The target was a FadR family transcriptional regulator from Actinomycetes. The site was a helical surface with an adjoining loop, where charged side chains surrounded a patch of mostly small, uncharged residues, and the binder was a nanobody. All structures and outcomes here are computed predictions, with no measured affinities behind them.

Target sequence: MSALPKYRETQLKLRAYIAEHGLRAGDQLPPEAELAEVFGVGRLSLREAIKGLETVGVVRTRHGGGTYVEPFSFAPILENLPYAFQVEGRDLLNLLELRAALEEGLIARASEWIRRRDVEELRGIATAMGAEGCTPDEHAALDRRFHRRLYEPLDNPLVSQVIDLFWEMFNRLHRATVAQPSTPAELARMHLDIVDAVAAQSGEVEAMCRHFENIRTRL

Starting nanobody: QVQLQESGGGLVQPGGSLRLSCAASGFTISDYSMHWVRQAPEKGLEWVSTILGYSGETYYKDSVKGRFTVSRDNAKNTLYLQMNSLKPEDAAQYYCATYAGQSVRKDYRGQGTQVTVSS

Folding the sequences together gives this model.
């Protein structure tokens, strides 16, 4: 954008101030009056910008005054996602393709770090979702857990948060009615193929690609 | 060689409790994920709970969450299901199971133990 609303511009100045002064999570910002003078804005405009940054988790105002820098988290975004994401049905397919690209790109590296205990835990989750009487909601929860567990050896909490984001966005779009729903045994097989490939440290990218191709054919 | 033997079933009043046991032989129970499944008359098998190998993390069917607790005693090579606040819909033949390999292969389970819930 070539021009921003004043509150947006003030938010950018505040973020730049945090970076330029090396402020970290837990550090206190200068008083509002001082910041307003530094940025050349009114105090109401600055207060509005601070409240906006507080909503997205960049800062927090404490009782008795004072504004502090928060550690990074997707939690504020996830908390507000159901109200912010109003999209057409084709966005479900776009979300699937984004998820597929991420997981197909990550699986080979995750496989390098996976040990016997990881494989057995993944197998346990996959077999649980294949049991008869597993409801769609129960399956969705197990599927979410499977994909999170698969990437835990990467030790990257942002991957876990992104997986959670896809799960929440999919629920927001009211899971599409598939033309031919999978049986529990078919669902378990789709996941166990990934587990077997990871255990063999061979063919894991191909197994993940087949996993997402199976999902595509049912949407 | 691999054998699973369930026990501890019986007749109980609604709201009552039972503790099921599954004695395993031929393998080390802590190395594999173990499952409880159940079957009511003229119905298919229904998943109840899972305890993961190694970590011992547990999962439950929504309708039993908070009432049932799966656990294991590695020294006795035995799996347990503590069932509290039993309801008539919990009446079923209960099996412990362990799965290996591809999803289409049948793995090991025992003969089951009957749980009956009646007033």
């Amino acid at each position: 954008m070539s021009a921003l609303p004043k509150y947006r511009e003030t938010q950018l100045k505040l973020r730049a101030y945090i970076a330029e002064h090396g402020l970290r999570a837990g550090d206190q910002l200068p008083p509002e009056a001082e910041l307003a003078e530094v940025f050349g804005v009114g105090r109401l405009s600055l207060r509005e910008a601070i409240k906006g940054l507080e909503t997205v988790g960049v800062v927090r105002t404490r009782h008795g005054g004072g504004t502090y820098v928060e550690p990074f988290s997707f939690a504020p975004i996830l908390e507000n996602l159901p109200y912010a994401f109003q999209v057409e049905g084709r966005d479900l397919l776009n979300l699937l393709e984004l998820r597929a690209a991420l997981e197909e790109g990550l699986i080979a590296r995750a496989s390098e770090w996976i040990r016997r205990r990881d494989v057995e835990e993944l197998r346990g989750i996959a077999t649980a979702m294949g049991a008869e009487g597993c409801t769609p909601d129960e399956h969705a929860a197990l599927d979410r857990r499977f994909h999170r567990r698969l990437y835990e050896p990467l030790d990257n909490p942002l991957v876990s948060q992104v997986i959670d984001l896809f799960w929440e966005m999919f629920n927001r779009l009211h899971r599409a009615t598939v033309a031919q729903p999978s049986t529990p045994a078919e669902l378990a097989r789709m996941h166990l193929d990934i587990v077997d490939a990871v255990a063999a440290q061979s063919g894991e990218v191909e197994a993940m690609c087949r996993h997402f191709e199976n999902i595509r054919t049912r949407l | 060689q691999v054998q699973l033997q369930e026990s501890g079933g019986g007749l109980v009043q609604p709201g009552g409790s039972l503790r099921l046991s599954c004695a395993a032989s031929g393998f080390t129970i802590s190395d594999y994920s173990m499952h409880w499944v159940r079957q009511a008359p003229e119905k298919g098998l229904e998943w109840v709970s899972t305890i993961l190998g190694y970590s011992g993390e547990t999962y439950y069917k929504d309708s039993v969450k908070g009432r049932f607790t799966v656990s294991r005693d590695n020294a006795k090579n035995t799996l347990y299901l503590q069932m509290n606040s039993l309801k008539p819909e919990d009446a079923a033949q209960y099996y412990c199971a362990t799965y290996a390999g591809q999803s289409v292969r049948k793995d090991y389970r025992g003969q089951g133990t009957q749980v009956t819930v009646s007033s």

Residues are numbered sequentially along each chain, without an antibody numbering scheme. Each design was made from the best so far, the incumbent, and its edits were kept only if it ranked higher.

The first design changed the binder's tyrosine 54 to serine in CDR2 and glutamine 102 to serine in CDR3. Tyr54 had hydrogen-bonded to target Arg116 and lain against Arg117 and Glu120, while Gln102 had no steady partner. Predicted affinity decreased. No reliable pose emerged, perhaps because serine could not cover the surface the ring had.

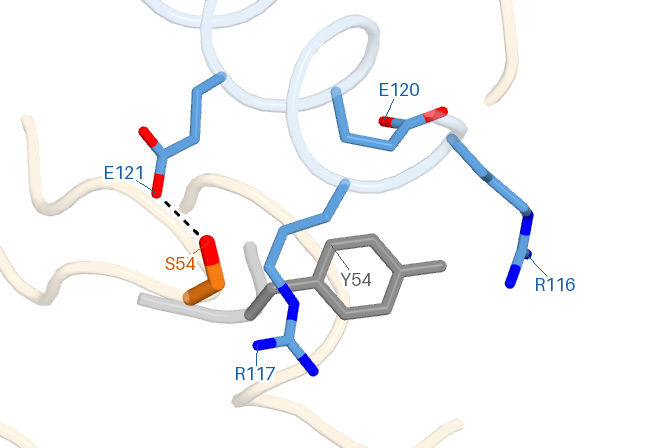
Tyrosine 54 to serine near target Arg116, Arg117 and Glu120, with the old side chain gray, the new one orange and target residues blue. Here and below, any dashes link polar atoms that lie close in one sampled model; the text goes by what most predictions agree on, which may be fewer bonds.

Next came glutamate 57 to glycine and tyrosine 59 to phenylalanine, both in CDR2. Glu57 had formed a salt bridge with target Arg145, and Tyr59 had hydrogen-bonded to that arginine while resting against it and Leu142. The design ranked lower. Phe59 touched target Ile125 and Arg145, but both polar links to the arginine were gone, which probably explained the decline.

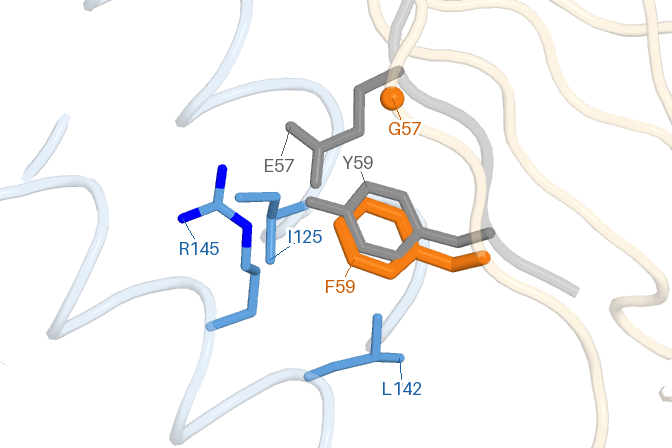
Glutamate 57 to glycine and tyrosine 59 to phenylalanine, with target Ile125, Leu142 and Arg145.

Tyrosine 32 to tryptophan, in CDR1, was paired with glutamate 57 to serine. The tyrosine had leaned on target Glu120, and the glutamate had held Arg145. This design was predicted to bind far worse and could not be placed with confidence. The larger ring, the missing charge or both may have been responsible.

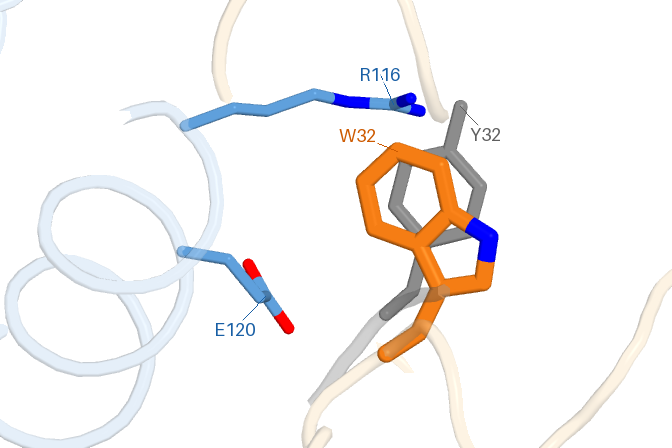
Tyrosine 32 to tryptophan beside target Arg116 and Glu120.

Another design combined threonine 50 to glutamine in CDR2 with glycine 101 to methionine in CDR3. Thr50 had only grazed target Gly124 and Ala128, and Gly101 had made no lasting contact. Predicted affinity fell sharply. The pose was uncertain, but both edits added bulk, so lightly engaged positions may still have had little room to spare.

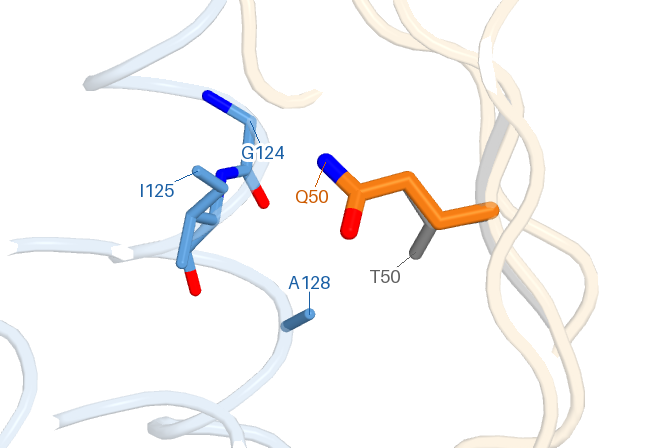
Threonine 50 to glutamine, with the variant laid onto the earlier pose, near target Gly124, Ile125 and Ala128.

Tyrosine 54 to threonine came with serine 103 to aspartate in CDR3. The ring had met target Arg116, Arg117 and Glu120, whereas the serine had no regular partner. The design ranked far lower, leaving the start as the incumbent. With no dependable pose, losing the ring was again a plausible cause, though the added negative charge could also have mattered.

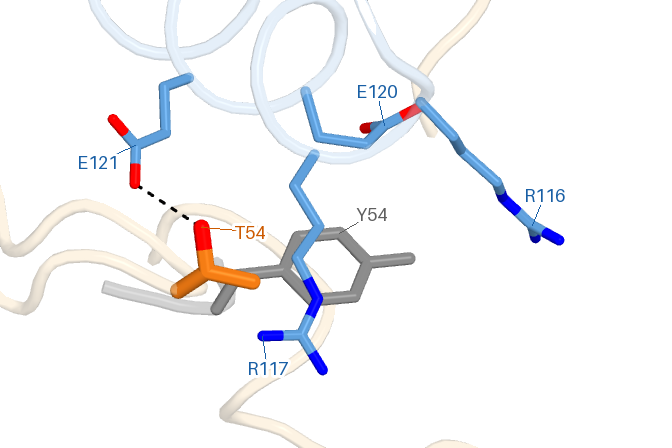
Tyrosine 54 to threonine among target Arg116, Arg117, Glu120 and Glu121.

The following design changed tyrosine 32 to arginine and, in CDR3, tyrosine 99 to asparagine. These rings had rested on target Glu120 and Thr127, respectively. Predicted affinity increased, and both edits entered the incumbent. Asn99 hydrogen-bonded to Thr127, while Arg32 hardly reached Glu120 despite their opposite charges. A compact amide probably suited the threonine's hydroxyl, although the two edits were not separated here.

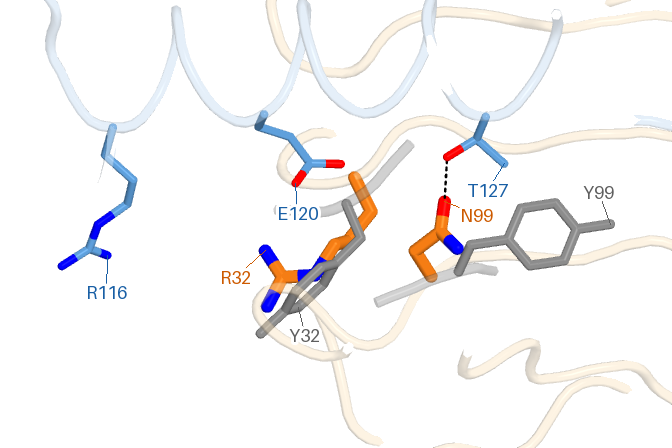
Tyrosine 99 to asparagine and tyrosine 32 to arginine, with target Arg116, Glu120 and Thr127.

Arginine 32 to phenylalanine was then tried with leucine 52 to phenylalanine in CDR2. Arg32 had brushed target Glu120, and Leu52 had nestled against Glu121, Gly124 and Ile125. The result was predicted to bind much worse, with no convincing placement. Target Gly124, lacking a side chain, may have left a shallow hollow that fitted leucine better than a rigid ring.

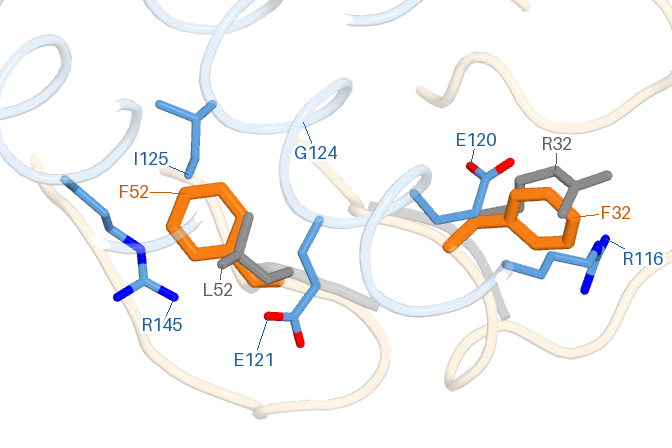
Leucine 52 to phenylalanine and arginine 32 to phenylalanine, with target Glu120, Glu121, Gly124 and Ile125.

Two CDR2 neighbors changed together, tyrosine 54 to tryptophan and serine 55 to histidine. In this incumbent, Tyr54 lay against target Arg117 and Glu120, and Ser55 hydrogen-bonded to Glu121 through both backbone and side chain. The design ranked far lower. Its pose was unresolved, but two larger side chains could have crowded the loop's close approach to Glu121.

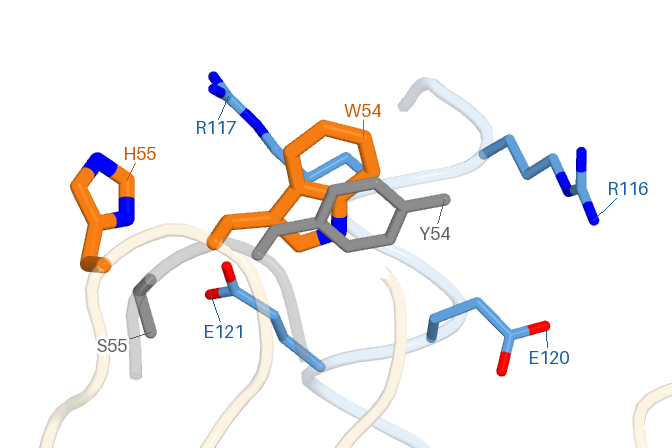
Tyrosine 54 to tryptophan and serine 55 to histidine, near target Arg117, Glu120 and Glu121.

Serine 33 to alanine, in CDR1, and tyrosine 54 to phenylalanine each removed a hydroxyl. Ser33 had made a backbone hydrogen bond with target Glu120, and Tyr54 had covered Arg117 and Glu120. Predicted affinity decreased. Ala33 now touched target Gly124, Phe54 kept the ring's contacts and added Glu121, and binder Trp47 reached target Glu138. The extra packing apparently did not make up for the lost hydrogen bond or polarity.

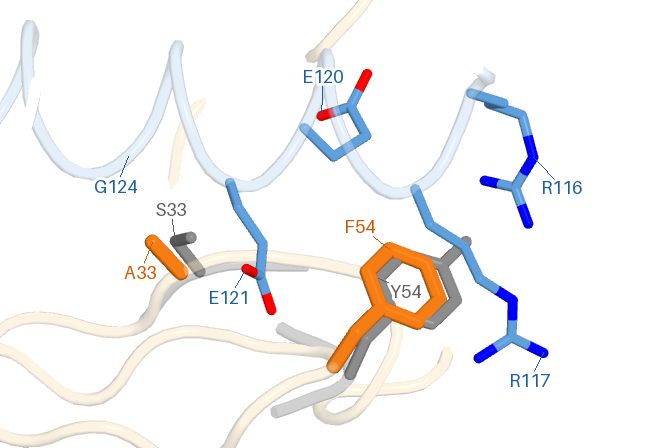
Serine 33 to alanine and tyrosine 54 to phenylalanine, with target Arg117, Glu120, Glu121 and Gly124.

Leucine 52 to isoleucine, made alone, reshaped the side chain facing target Glu121, Gly124 and Ile125. It ranked far lower and gave no trustworthy pose. The two residues are alike in size and hydrophobicity, so shape was the likely issue: isoleucine branches closer to the backbone.

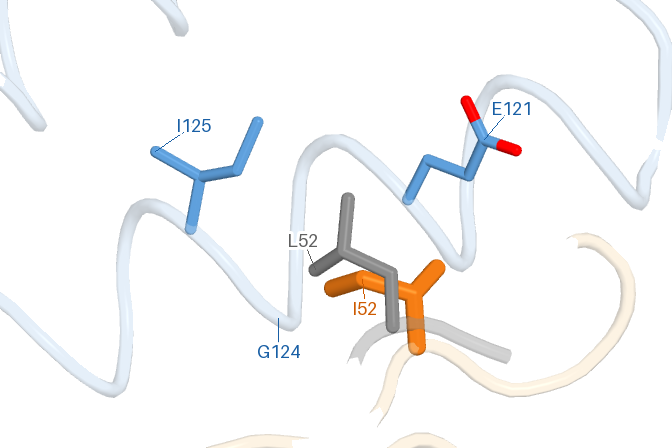
Leucine 52 to isoleucine against target Glu121, Gly124 and Ile125.

Tyrosine 54 to tryptophan was also tried by itself, enlarging the ring on target Arg117 and Glu120. This design was predicted to bind worse. Trp54 retained only Arg117, and binder Ser33 lost its hydrogen bond to Glu120, suggesting a disturbed local fit. The decline was milder than with histidine 55 included, implying that replacing Ser55 had carried its own cost.

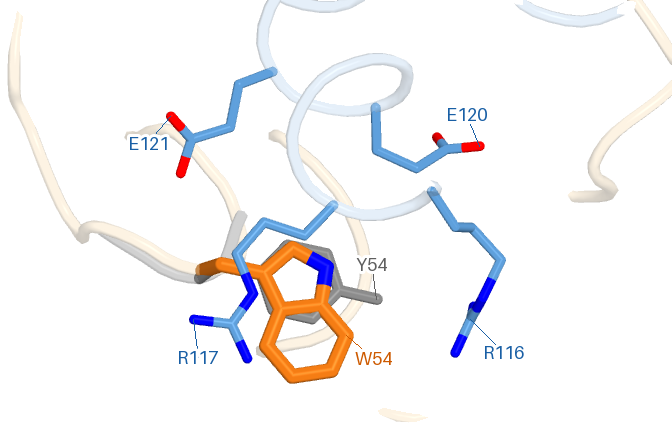
Tyrosine 54 to tryptophan beside target Arg117 and Glu120.

In CDR3, arginine 105 to proline and lysine 106 to phenylalanine replaced two positively charged residues with no steady hold on the target. The design ranked higher and became the incumbent. Pro105 met target Thr127, Gly130 and Ala188, while Phe106 covered Thr127, Gly130 and Ala131. Elsewhere, binder Asn99 reached target Arg123 and binder Ser103 bonded to Asp193. In the framework, Leu45 took over a backbone pairing with target Glu132 from Trp47, which also lost Ala131. Together, the nonpolar replacements probably suited this patch of small residues better than long, charged chains had.

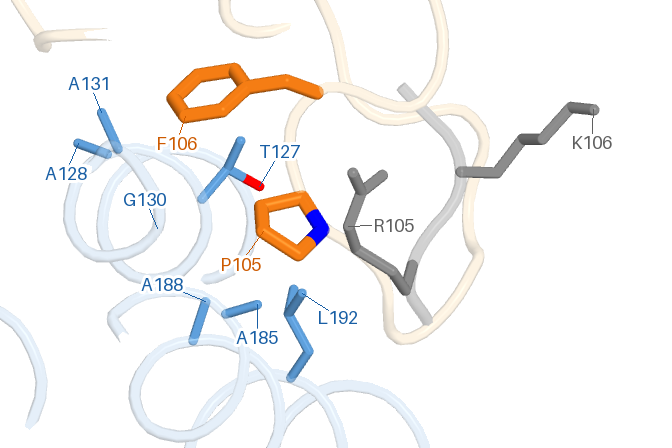
Arginine 105 to proline and lysine 106 to phenylalanine, with the old binder laid onto the new pose, near target Thr127, Gly130, Ala131 and Ala188.

Arginine 32 to tyrosine put the starting residue back where arginine had only skimmed target Glu120. Predicted affinity increased, and the edit was kept. The ring settled against Glu120, and binder Trp47 gained target Ala131 and Cys134. Binder Ser103 traded its bond to Asp193 for one to Arg123, and Pro105 left target Thr127. Tyrosine seemed to offer the better packing surface, suggesting that Asn99 had driven the earlier paired gain.

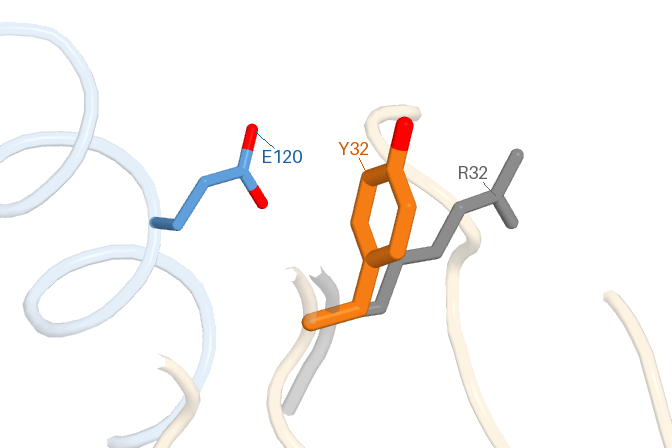
Arginine 32 to tyrosine next to target Glu120.

Glycine 101 to tryptophan placed a large ring where CDR3 had lightly touched target Glu120 and Arg123. The design ranked far below the incumbent. Trp101 found no stable partner, binder Trp47 lost target Cys134, and binder Ser103 lost Leu192. The loop may have needed glycine's small size or flexibility, consistent with the earlier design containing methionine here.

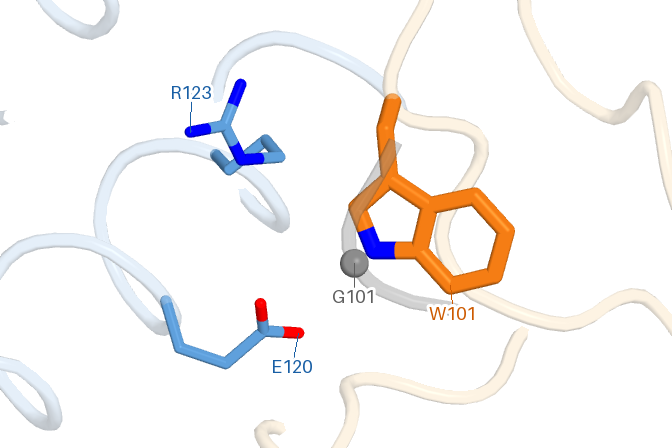
Glycine 101 to tryptophan, with the old binder laid onto the new pose, near target Glu120 and Arg123.

Leucine 52 to tyrosine altered the contact with target Glu121, Gly124 and Ile125. Predicted affinity dropped steeply. Tyr52 kept Glu121 and Ile125 and hydrogen-bonded to target Arg145, but it lost Gly124, and binder Tyr59 lost its own bond to that arginine. As with phenylalanine and isoleucine, the likely cost was leucine's close fit against the helix.

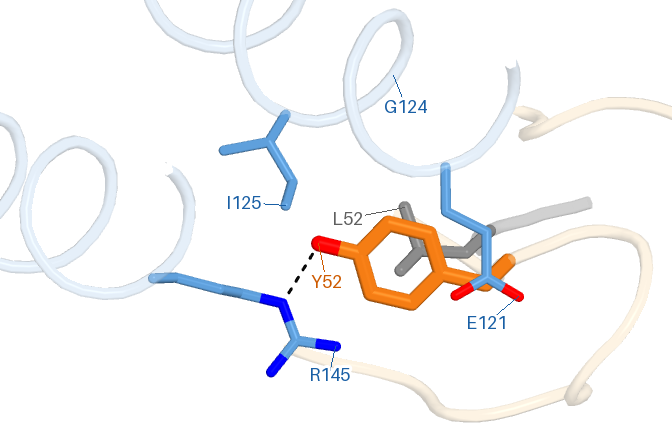
Leucine 52 to tyrosine among target Glu121, Gly124, Ile125 and Arg145.

The best design overall was the one that restored Tyr32. It differed from the start by tyrosine 99 to asparagine, arginine 105 to proline and lysine 106 to phenylalanine. It ranked far higher than the start, with a confidently predicted interface.

Final nanobody: QVQLQESGGGLVQPGGSLRLSCAASGFTISDYSMHWVRQAPEKGLEWVSTILGYSGETYYKDSVKGRFTVSRDNAKNTLYLQMNSLKPEDAAQYYCATNAGQSVPFDYRGQGTQVTVSS

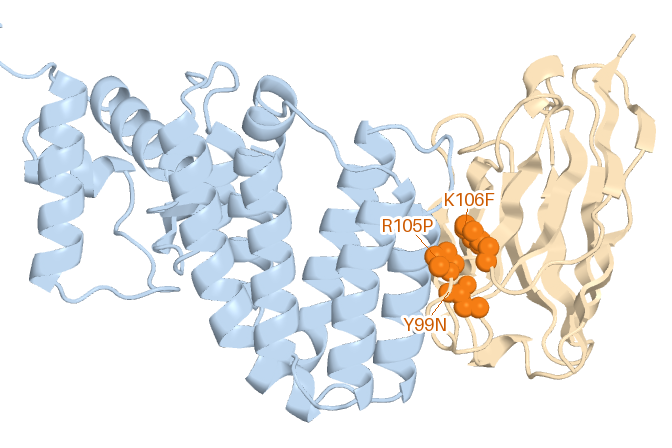
The final complex, with the target pale blue, the binder pale orange and side chains that differ from the start as orange spheres.

For this target, the predictions favored a closely fitted CDR2: leucine at 52 over target Gly124 and Ile125, tyrosine at 54 against Arg117 and Glu120, and a small hydrogen-bonding serine at 55 beside Glu121. They also favored keeping binder Glu57 and Tyr59 as polar partners for target Arg145, and CDR1's Tyr32 and Ser33 at target Glu120. Binder His35 and framework residues Leu45, Trp47, Lys61 and Asp62 made contacts too, but were never varied.

In CDR3, the favored combination was a small polar Asn99 at target Thr127, glycine at 101, Ser103 bonding to target Arg123 and Asp196, and nonpolar Pro105 and Phe106 covering target Leu192, Thr127 and Ala131. The predictions argued against reshaping Leu52, replacing Tyr54, stripping Arg145 of its polar partners or putting a bulky residue at 101, and less directly against larger side chains at 50 and 55.